Substitutions in an antibody Fv directed at Caldivirga ATPase V

The starting design was an antibody Fv modelled against ATPase V from Caldivirga, with its heavy chain (HC) over a target helix and its light chain (LC) reaching across the neighbouring loop and strand.

Target sequence: MRVVILGDEDTVNAFRLIGFEGYVTDAKSIIPRIKELMAMDDVAAILVTSNISSAAGQEFVNLRTRVRKPLILEVPSIGGAGYSEVNYMAILRSVLGL

Starting design: VH: QVQLQESGPGLVKPSETLSLTCTVSGFSISGFTWHWVRQAPGKGLEWLGVIFGDGDTDYNTPFTSRLTISVDTSKNQFSLKLSSVTAADTAVYYCARKQFGVKYHWGQGTLVTVSS VL: EIVLTQSPDFQSVTPKEKVTITCRASQSISAELHWYQQKPDQSPKLLIKHTTELASGIPSRFSGSGSGTDFTLTINSLEAEDAATYYCQQHYAYPITFGQGTKLEIK

Predicted structure:
Amino acid sequence: MRVVILGDEDTVNAFRLIGFEGYVTDAKSIIPRIKELMAMDDVAAILVTSNISSAAGQEFVNLRTRVRKPLILEVPSIGGAGYSEVNYMAILRSVLGL
Amino acid sequence: QVQLQESGPGLVKPSETLSLTCTVSGFSISGFTWHWVRQAPGKGLEWLGVIFGDGDTDYNTPFTSRLTISVDTSKNQFSLKLSSVTAADTAVYYCARKQFGVKYHWGQGTLVTVSS
Amino acid sequence: EIVLTQSPDFQSVTPKEKVTITCRASQSISAELHWYQQKPDQSPKLLIKHTTELASGIPSRFSGSGSGTDFTLTINSLEAEDAATYYCQQHYAYPITFGQGTKLEIK
């Protein structure tokens, strides 16, 4: 089962450096990119960086509310409020059930 | 193994509707994401659009008024309709399933010629 | 929409030589640039994903580099079977777009 991050370049690249699968995109494309990953049966969670999810607005909220799996979570963007390496590890531990 | 096969008329008259079907074998089409791409003779690849598992579509900008992509789950097929065709729509048309984030599984392609 | 411009459009190349193909994006796409090979009457074949990652089964003579707006595909010792048309493709954003293609022929 895979965990995939979508979002801004800086945050996604940081996750990719520590071994995560990720794709950089913008707010206009985030919803269709999420839908592509939802069509894959081996994706357990999709992490979306907070600057991209905020810019996508209500459409992101609506999608997240109606989708039971995969799990769709927001993570703080680098330089945004709430970022820290500890926060990312705690979120990852929660997603993996550790 | 997933296999995709395009089918439809090879010749379409100008101003009519080009209609193609992609038949999917070895895999249920329901709930997945499907793409159409074309290539005019001697030209490059052009992405036309996608249909997502929830039935929503996203079309390349030049085609938004003329293109319809749809799914028929009872036949395990998805389809392309392109209205008001001209000679510029002559191309090899590919259907495709996107896999693992970046890789497409392509059909074999079918040539459609728009000519009187 | 993100326009990808390849250079050159065509190149005639001697076997064993190094070949370089470039792709320039109209805006930054980070590393979300992929390379495809297409031989006559065949579907496109993925060579490189995410700028530098070789696809399964692709020979190590192929490599990719770049980021942002400027990307390069390199074939370090051209073989006869490498005669094909090469496309860059981005999926940073919808609509998905391809470069116009670079045709390689053997001298």

Binder residues carry the prefix HC or LC and are numbered sequentially along each chain, not by an antibody scheme; unprefixed residues belong to the target. All structures, and all judgements of whether binding rose, fell or held, were computed rather than measured.

Along the helix, HC F52 lay against P32, K35 and E36, and HC F32 against A39. Salt bridges joined HC D54 to K35 and R66, HC D56 to K35, and HC K98 to E36. LC H91 and LC Y94 both hydrogen-bonded to E36, while LC Y92 covered V24, T25 and D26. The other light-chain loops met E9, R16, Y23 and V24.

(1) The predicted outcome of HC D58N + LC A31R was a gain in binding. LC A31 had made no steady contact, whereas the arginine lay against R16, suggesting that added packing could outweigh the proximity of like charges. HC 58 only grazed P32 before and after. Their contributions could not be separated, and both were carried into the current lead.

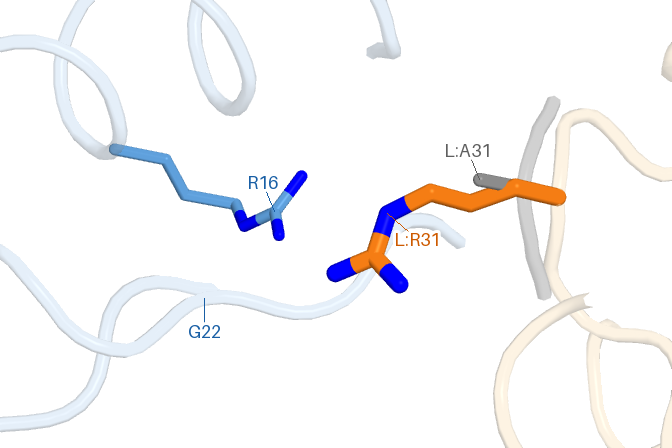
LC A31R beside R16 and G22, with the old side chain gray, the new one orange and target residues blue. The close-ups each come from a single predicted structure, whose polar contacts are dashed; a bond that most other predictions lack is treated as absent in the text.

(2) Modelled binding after LC H91Y + LC Y94F deteriorated sharply. Both original side chains had packed against R33 and hydrogen-bonded to E36. The variant could not be placed reliably, but phenylalanine lacks the hydroxyl for that bond, and tyrosine may have been too large for the histidine's site.

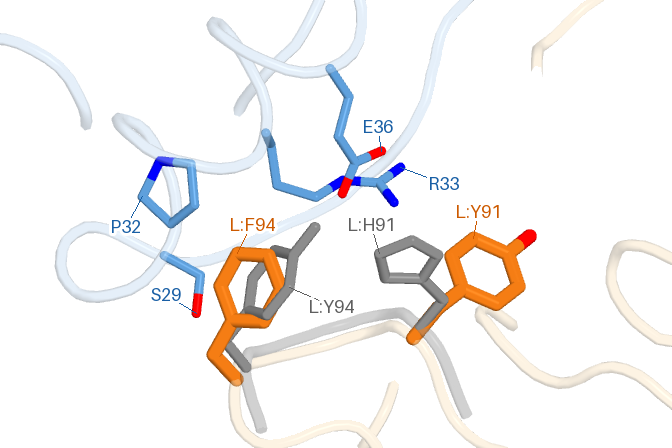
LC H91Y + LC Y94F laid onto the earlier pose, with S29, P32, R33 and E36.

(3) The HC G31V + LC S30N variant was predicted to bind far worse. The asparagine kept the serine's hydrogen bond to E9 and contact with V24, but no longer packed against E9; HC 31 remained peripheral. The HC K98 salt bridge to E36 and the LC E32 bond to the V24 backbone also disappeared, so the damage may have been indirect.

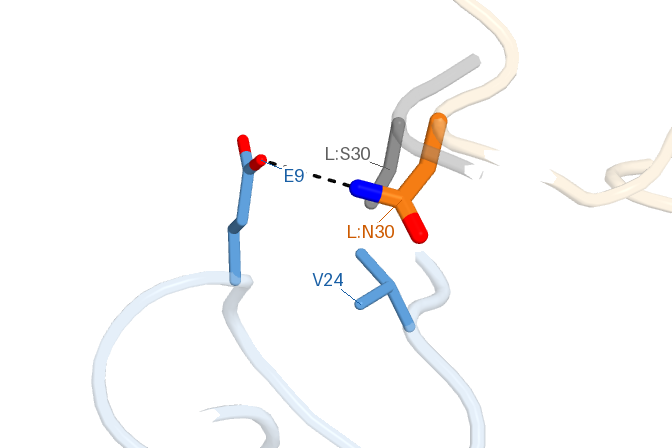
LC S30N with E9 and V24.

(4) The main point about HC G31D + HC F52L + LC A93P was that it greatly weakened the computed interaction. HC F52 had rested on P32 and K35, while the other two positions scarcely reached the target. With no dependable pose, loss of the aromatic ring and a proline-constrained CDR-L3 remained only possible causes.

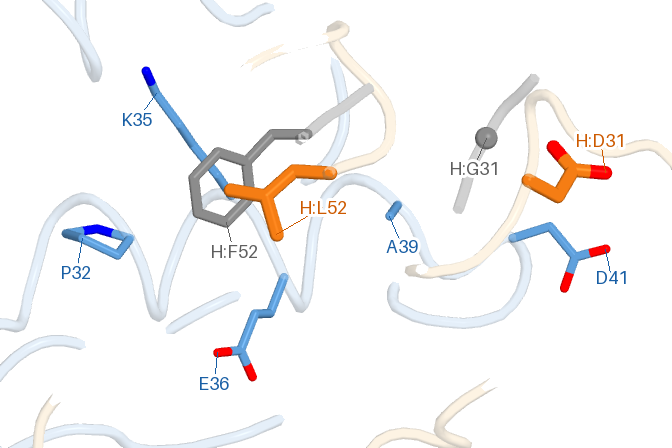
HC G31D + HC F52L with P32, K35, E36, A39 and D41.

(5) LC A93N + LC Y94N resulted in a predicted loss of binding. LC N93 gained a hydrogen bond to D26. LC N94 kept the backbone bond to S29 but gave up the tyrosine's packing on P32, R33 and E36, and both it and LC H91 lost their bonds to E36. One new polar contact apparently could not replace the ring and its hydroxyl.

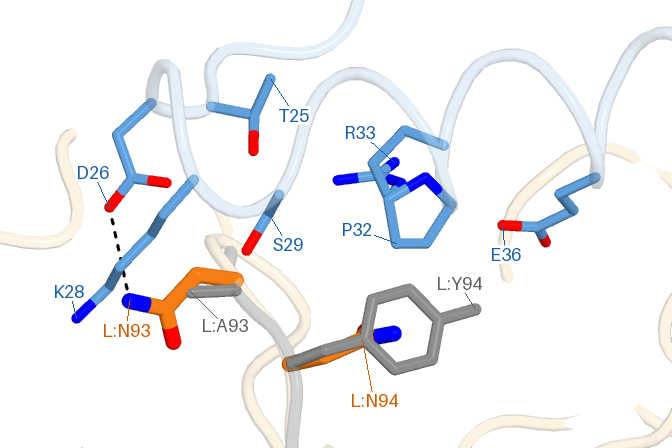
LC A93N + LC Y94N with residues including D26, S29, P32, R33 and E36.

(6) Predicted binding after LC R31P + LC Y94V fell steeply, and no reliable pose emerged. Proline removed the side chain that had lain against R16, while valine could supply neither the tyrosine's reach nor its bond to E36. Either loss could have contributed.

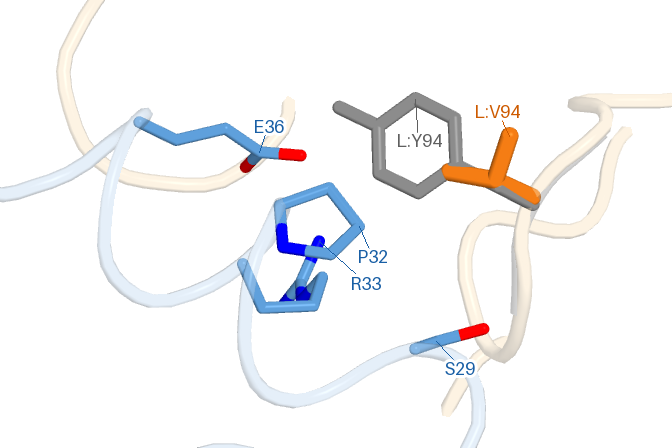
LC Y94V laid onto the earlier pose, with S29, P32, R33 and E36.

(7) The HC F52H + LC S30D variant was expected to bind much more weakly. Its placement was uncertain, so the explanation rested on the old contacts. Aspartate put a negative charge where serine had bonded to the acidic E9, and histidine offered P32 and K35 a smaller, more polar ring.

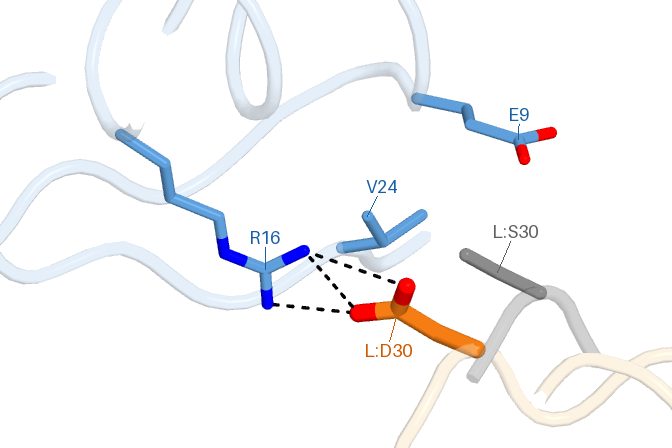
LC S30D with E9, R16 and V24.

(8) HC G31Q + LC Y92F left the modelled interaction about as strong as before. The phenylalanine preserved the contacts with V24, T25 and D26, implying that the hydroxyl was dispensable here. HC Q31 gained a hydrogen bond to D41, while HC K98 lost its salt bridge to E36. The current lead was retained.

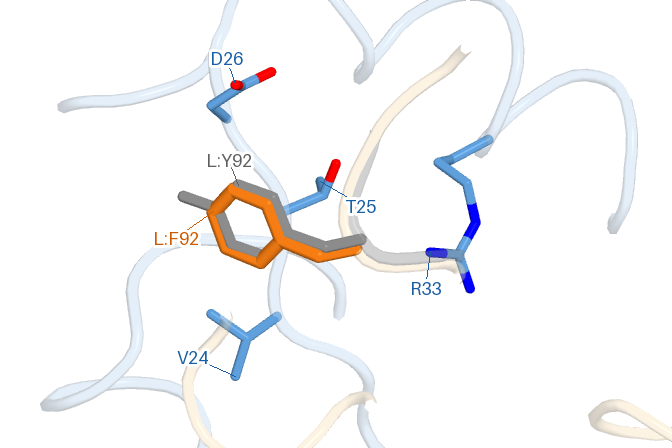
LC Y92F with V24, T25, D26 and R33.

(9) The computed outcome of HC T33V + LC Y92F was stronger binding, and this variant became the current lead. HC V33 only brushed E36, against which the threonine had packed, and LC F92 kept its packing without the backbone bond to T25. Elsewhere, LC E32 released V24, but HC F100 settled against Y23, R33 and L37, which may explain the gain. Comparison with step 8 pointed toward HC T33V without isolating it.

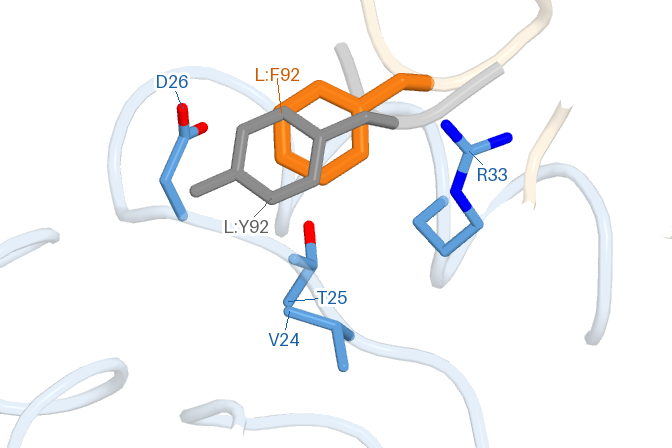
LC Y92F shown against V24, T25, D26 and R33.

(10) Modelled binding improved after HC I29V + HC N58I + LC A93H, and all three entered the current lead. HC I58 brought a hydrophobic side chain onto P32, where the asparagine had made no steady contact. LC H93 hydrogen-bonded to D26 and packed against D26 and K28, whereas alanine had merely grazed S29. HC 29 stayed off the target. The added contacts plausibly outweighed the separation of HC F100 from L37.

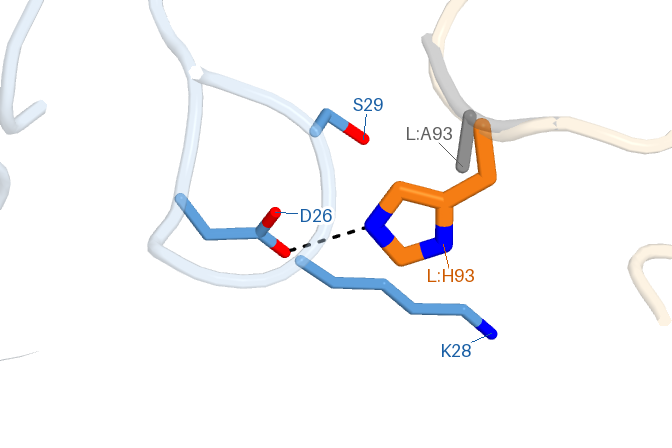
LC A93H with D26, K28 and S29.

(11) The HC F100L + LC T51A + LC I96L variant was predicted to bind about equally and was not adopted. HC L100 still packed against Y23 and R33, and met E36 through a backbone hydrogen bond, suggesting that an aromatic ring was not essential. Neither light-chain position made steady contact before or after.

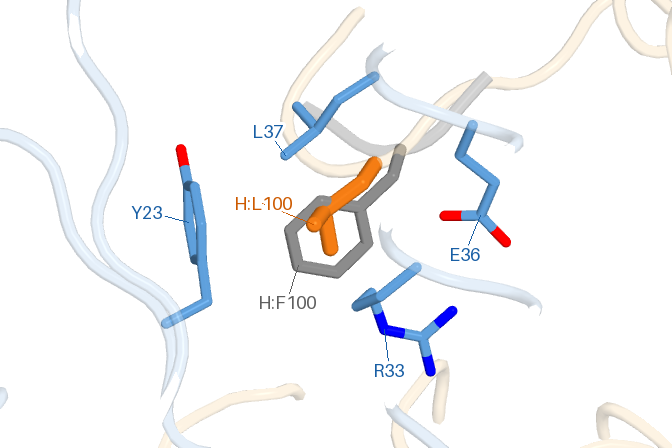
HC F100L with Y23, R33, E36 and L37.

(12) What stood out about LC H93R + LC Y94R was a severe weakening of the predicted interaction. The histidine had engaged D26 and K28, and the tyrosine P32 and E36. No trustworthy pose was obtained, but two flexible cations may have been poor replacements for rings near K28 and R33, despite the acidic residues available.

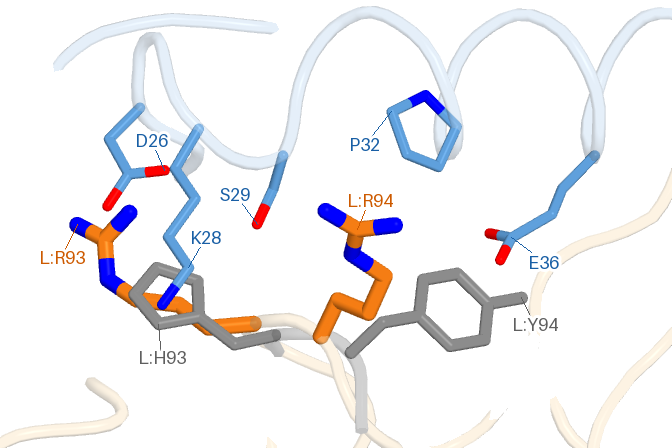
LC H93R + LC Y94R laid onto the earlier pose, with D26, K28, S29, P32 and E36.

(13) HC V33I + HC D54I + LC R31Y produced a large loss of computed binding. HC I33 packed against E36 and A39, and LC Y31 engaged E9 and R16 while giving up G22 and Y23. HC I54, however, forfeited the salt bridges to K35 and R66, and both HC F52 and HC I58 came away from P32. This loosening of CDR-H2 seemed the likeliest cause.

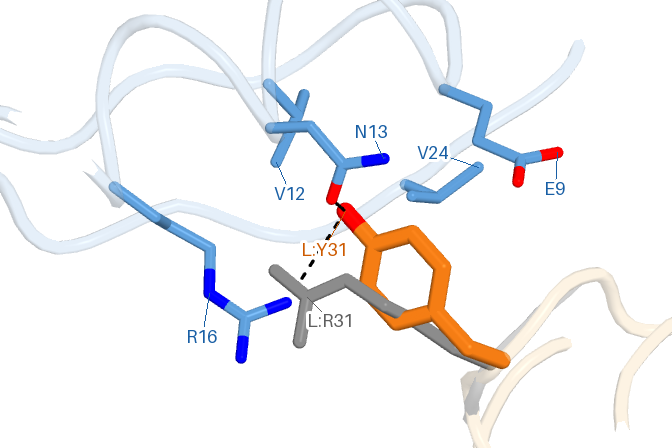
LC R31Y with E9, V12, N13, R16 and V24, the earlier binder laid onto the new pose.

(14) Predicted binding deteriorated after HC F100E + LC R31E. LC E31 turned a like-charge pairing with R16 into a salt bridge, though it lost the arginine's contacts with G22 and Y23. HC E100 made only glancing contacts where phenylalanine had packed against Y23, R33 and E36. Better charge matching apparently did not compensate for the lost packing.

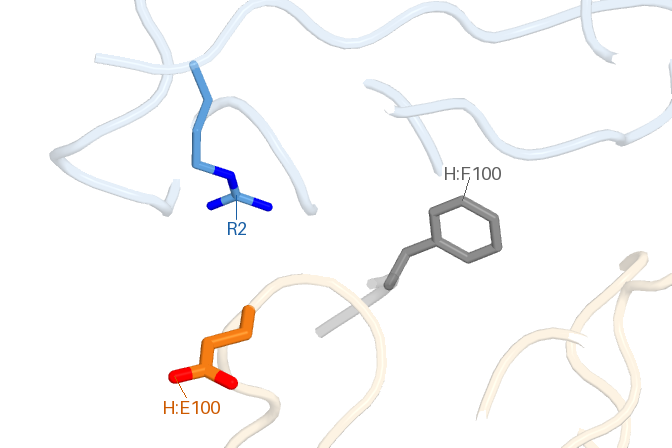
HC F100E with R2, the earlier binder laid onto the new pose.

(15) The HC G31K + HC G53V + HC V102A variant was expected to bind about as well as the current lead, which was kept. HC K31, like the glycine before it, only skimmed A39, as did the new HC V53. HC A102 lost the valine's contact with M40, which suggested that this edge of the interface contributed little.

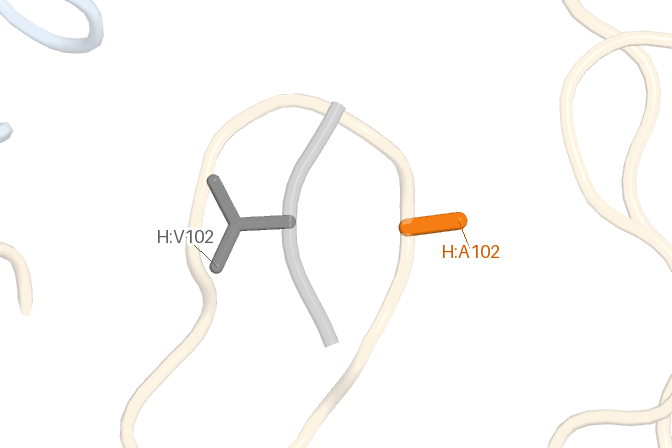
HC V102A, the earlier binder laid onto the new pose, with no target residue near enough to draw.

(16) The key finding for HC F32Y + LC E32Y was a much weaker modelled interaction. HC F32 had rested on A39 and LC E32 had brushed Y23, but neither tyrosine made steady contact. The binder shifted, separating HC F100 from E36, LC S30 from V24 and LC R31 from R16, perhaps because the added bulk did not fit the earlier arrangement.

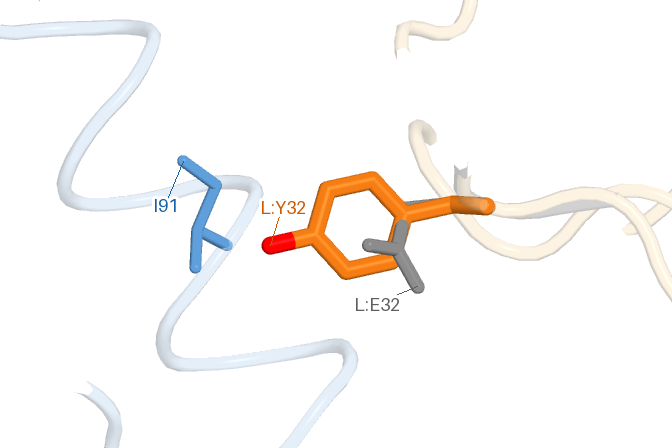
LC E32Y with I91, the earlier binder laid onto the new pose.

The best design overall was that of step 10, predicted to bind far better than the start and with a confidently modelled interface. Its net substitutions were HC I29V + HC T33V + HC D58I + LC A31R + LC Y92F + LC A93H.

Final design: VH: QVQLQESGPGLVKPSETLSLTCTVSGFSVSGFVWHWVRQAPGKGLEWLGVIFGDGDTIYNTPFTSRLTISVDTSKNQFSLKLSSVTAADTAVYYCARKQFGVKYHWGQGTLVTVSS VL: EIVLTQSPDFQSVTPKEKVTITCRASQSISRELHWYQQKPDQSPKLLIKHTTELASGIPSRFSGSGSGTDFTLTINSLEAEDAATYYCQQHFHYPITFGQGTKLEIK

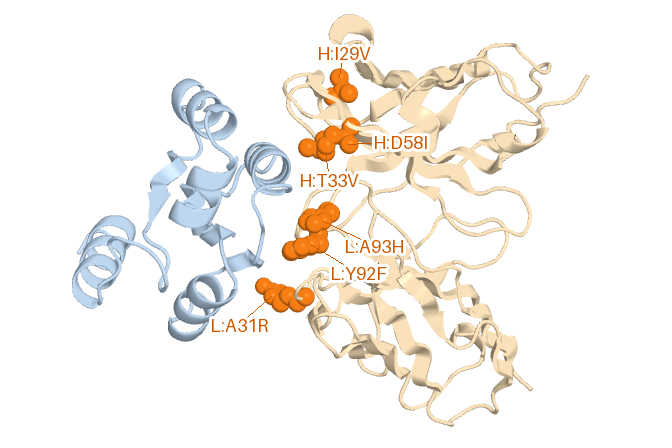
The final complex, with the target pale blue, the binder pale orange and side chains that differ from the start as orange spheres.

Because substitutions were always combined, preferences at single positions remained inferences. Along the target helix, the predictions favored rings able to hydrogen-bond to E36 at LC 91 and LC 94 (histidine and tyrosine), hydrophobic cover of P32 by HC F52 and HC I58, and acidic residues at HC 54 and HC 56 facing K35, the former also reaching R66. They favored phenylalanine or leucine at HC 100 against Y23 and R33, accompanied by valine at HC 33. Across the strand and loop, they favored an aromatic ring at LC 92, histidine at LC 93 beside D26, serine at LC 30 and arginine at LC 31. They disfavored combinations that replaced LC Y94, HC F52 or LC S30, removed the charge at HC 54, made HC 100 acidic, or put tyrosine at both HC 32 and LC 32.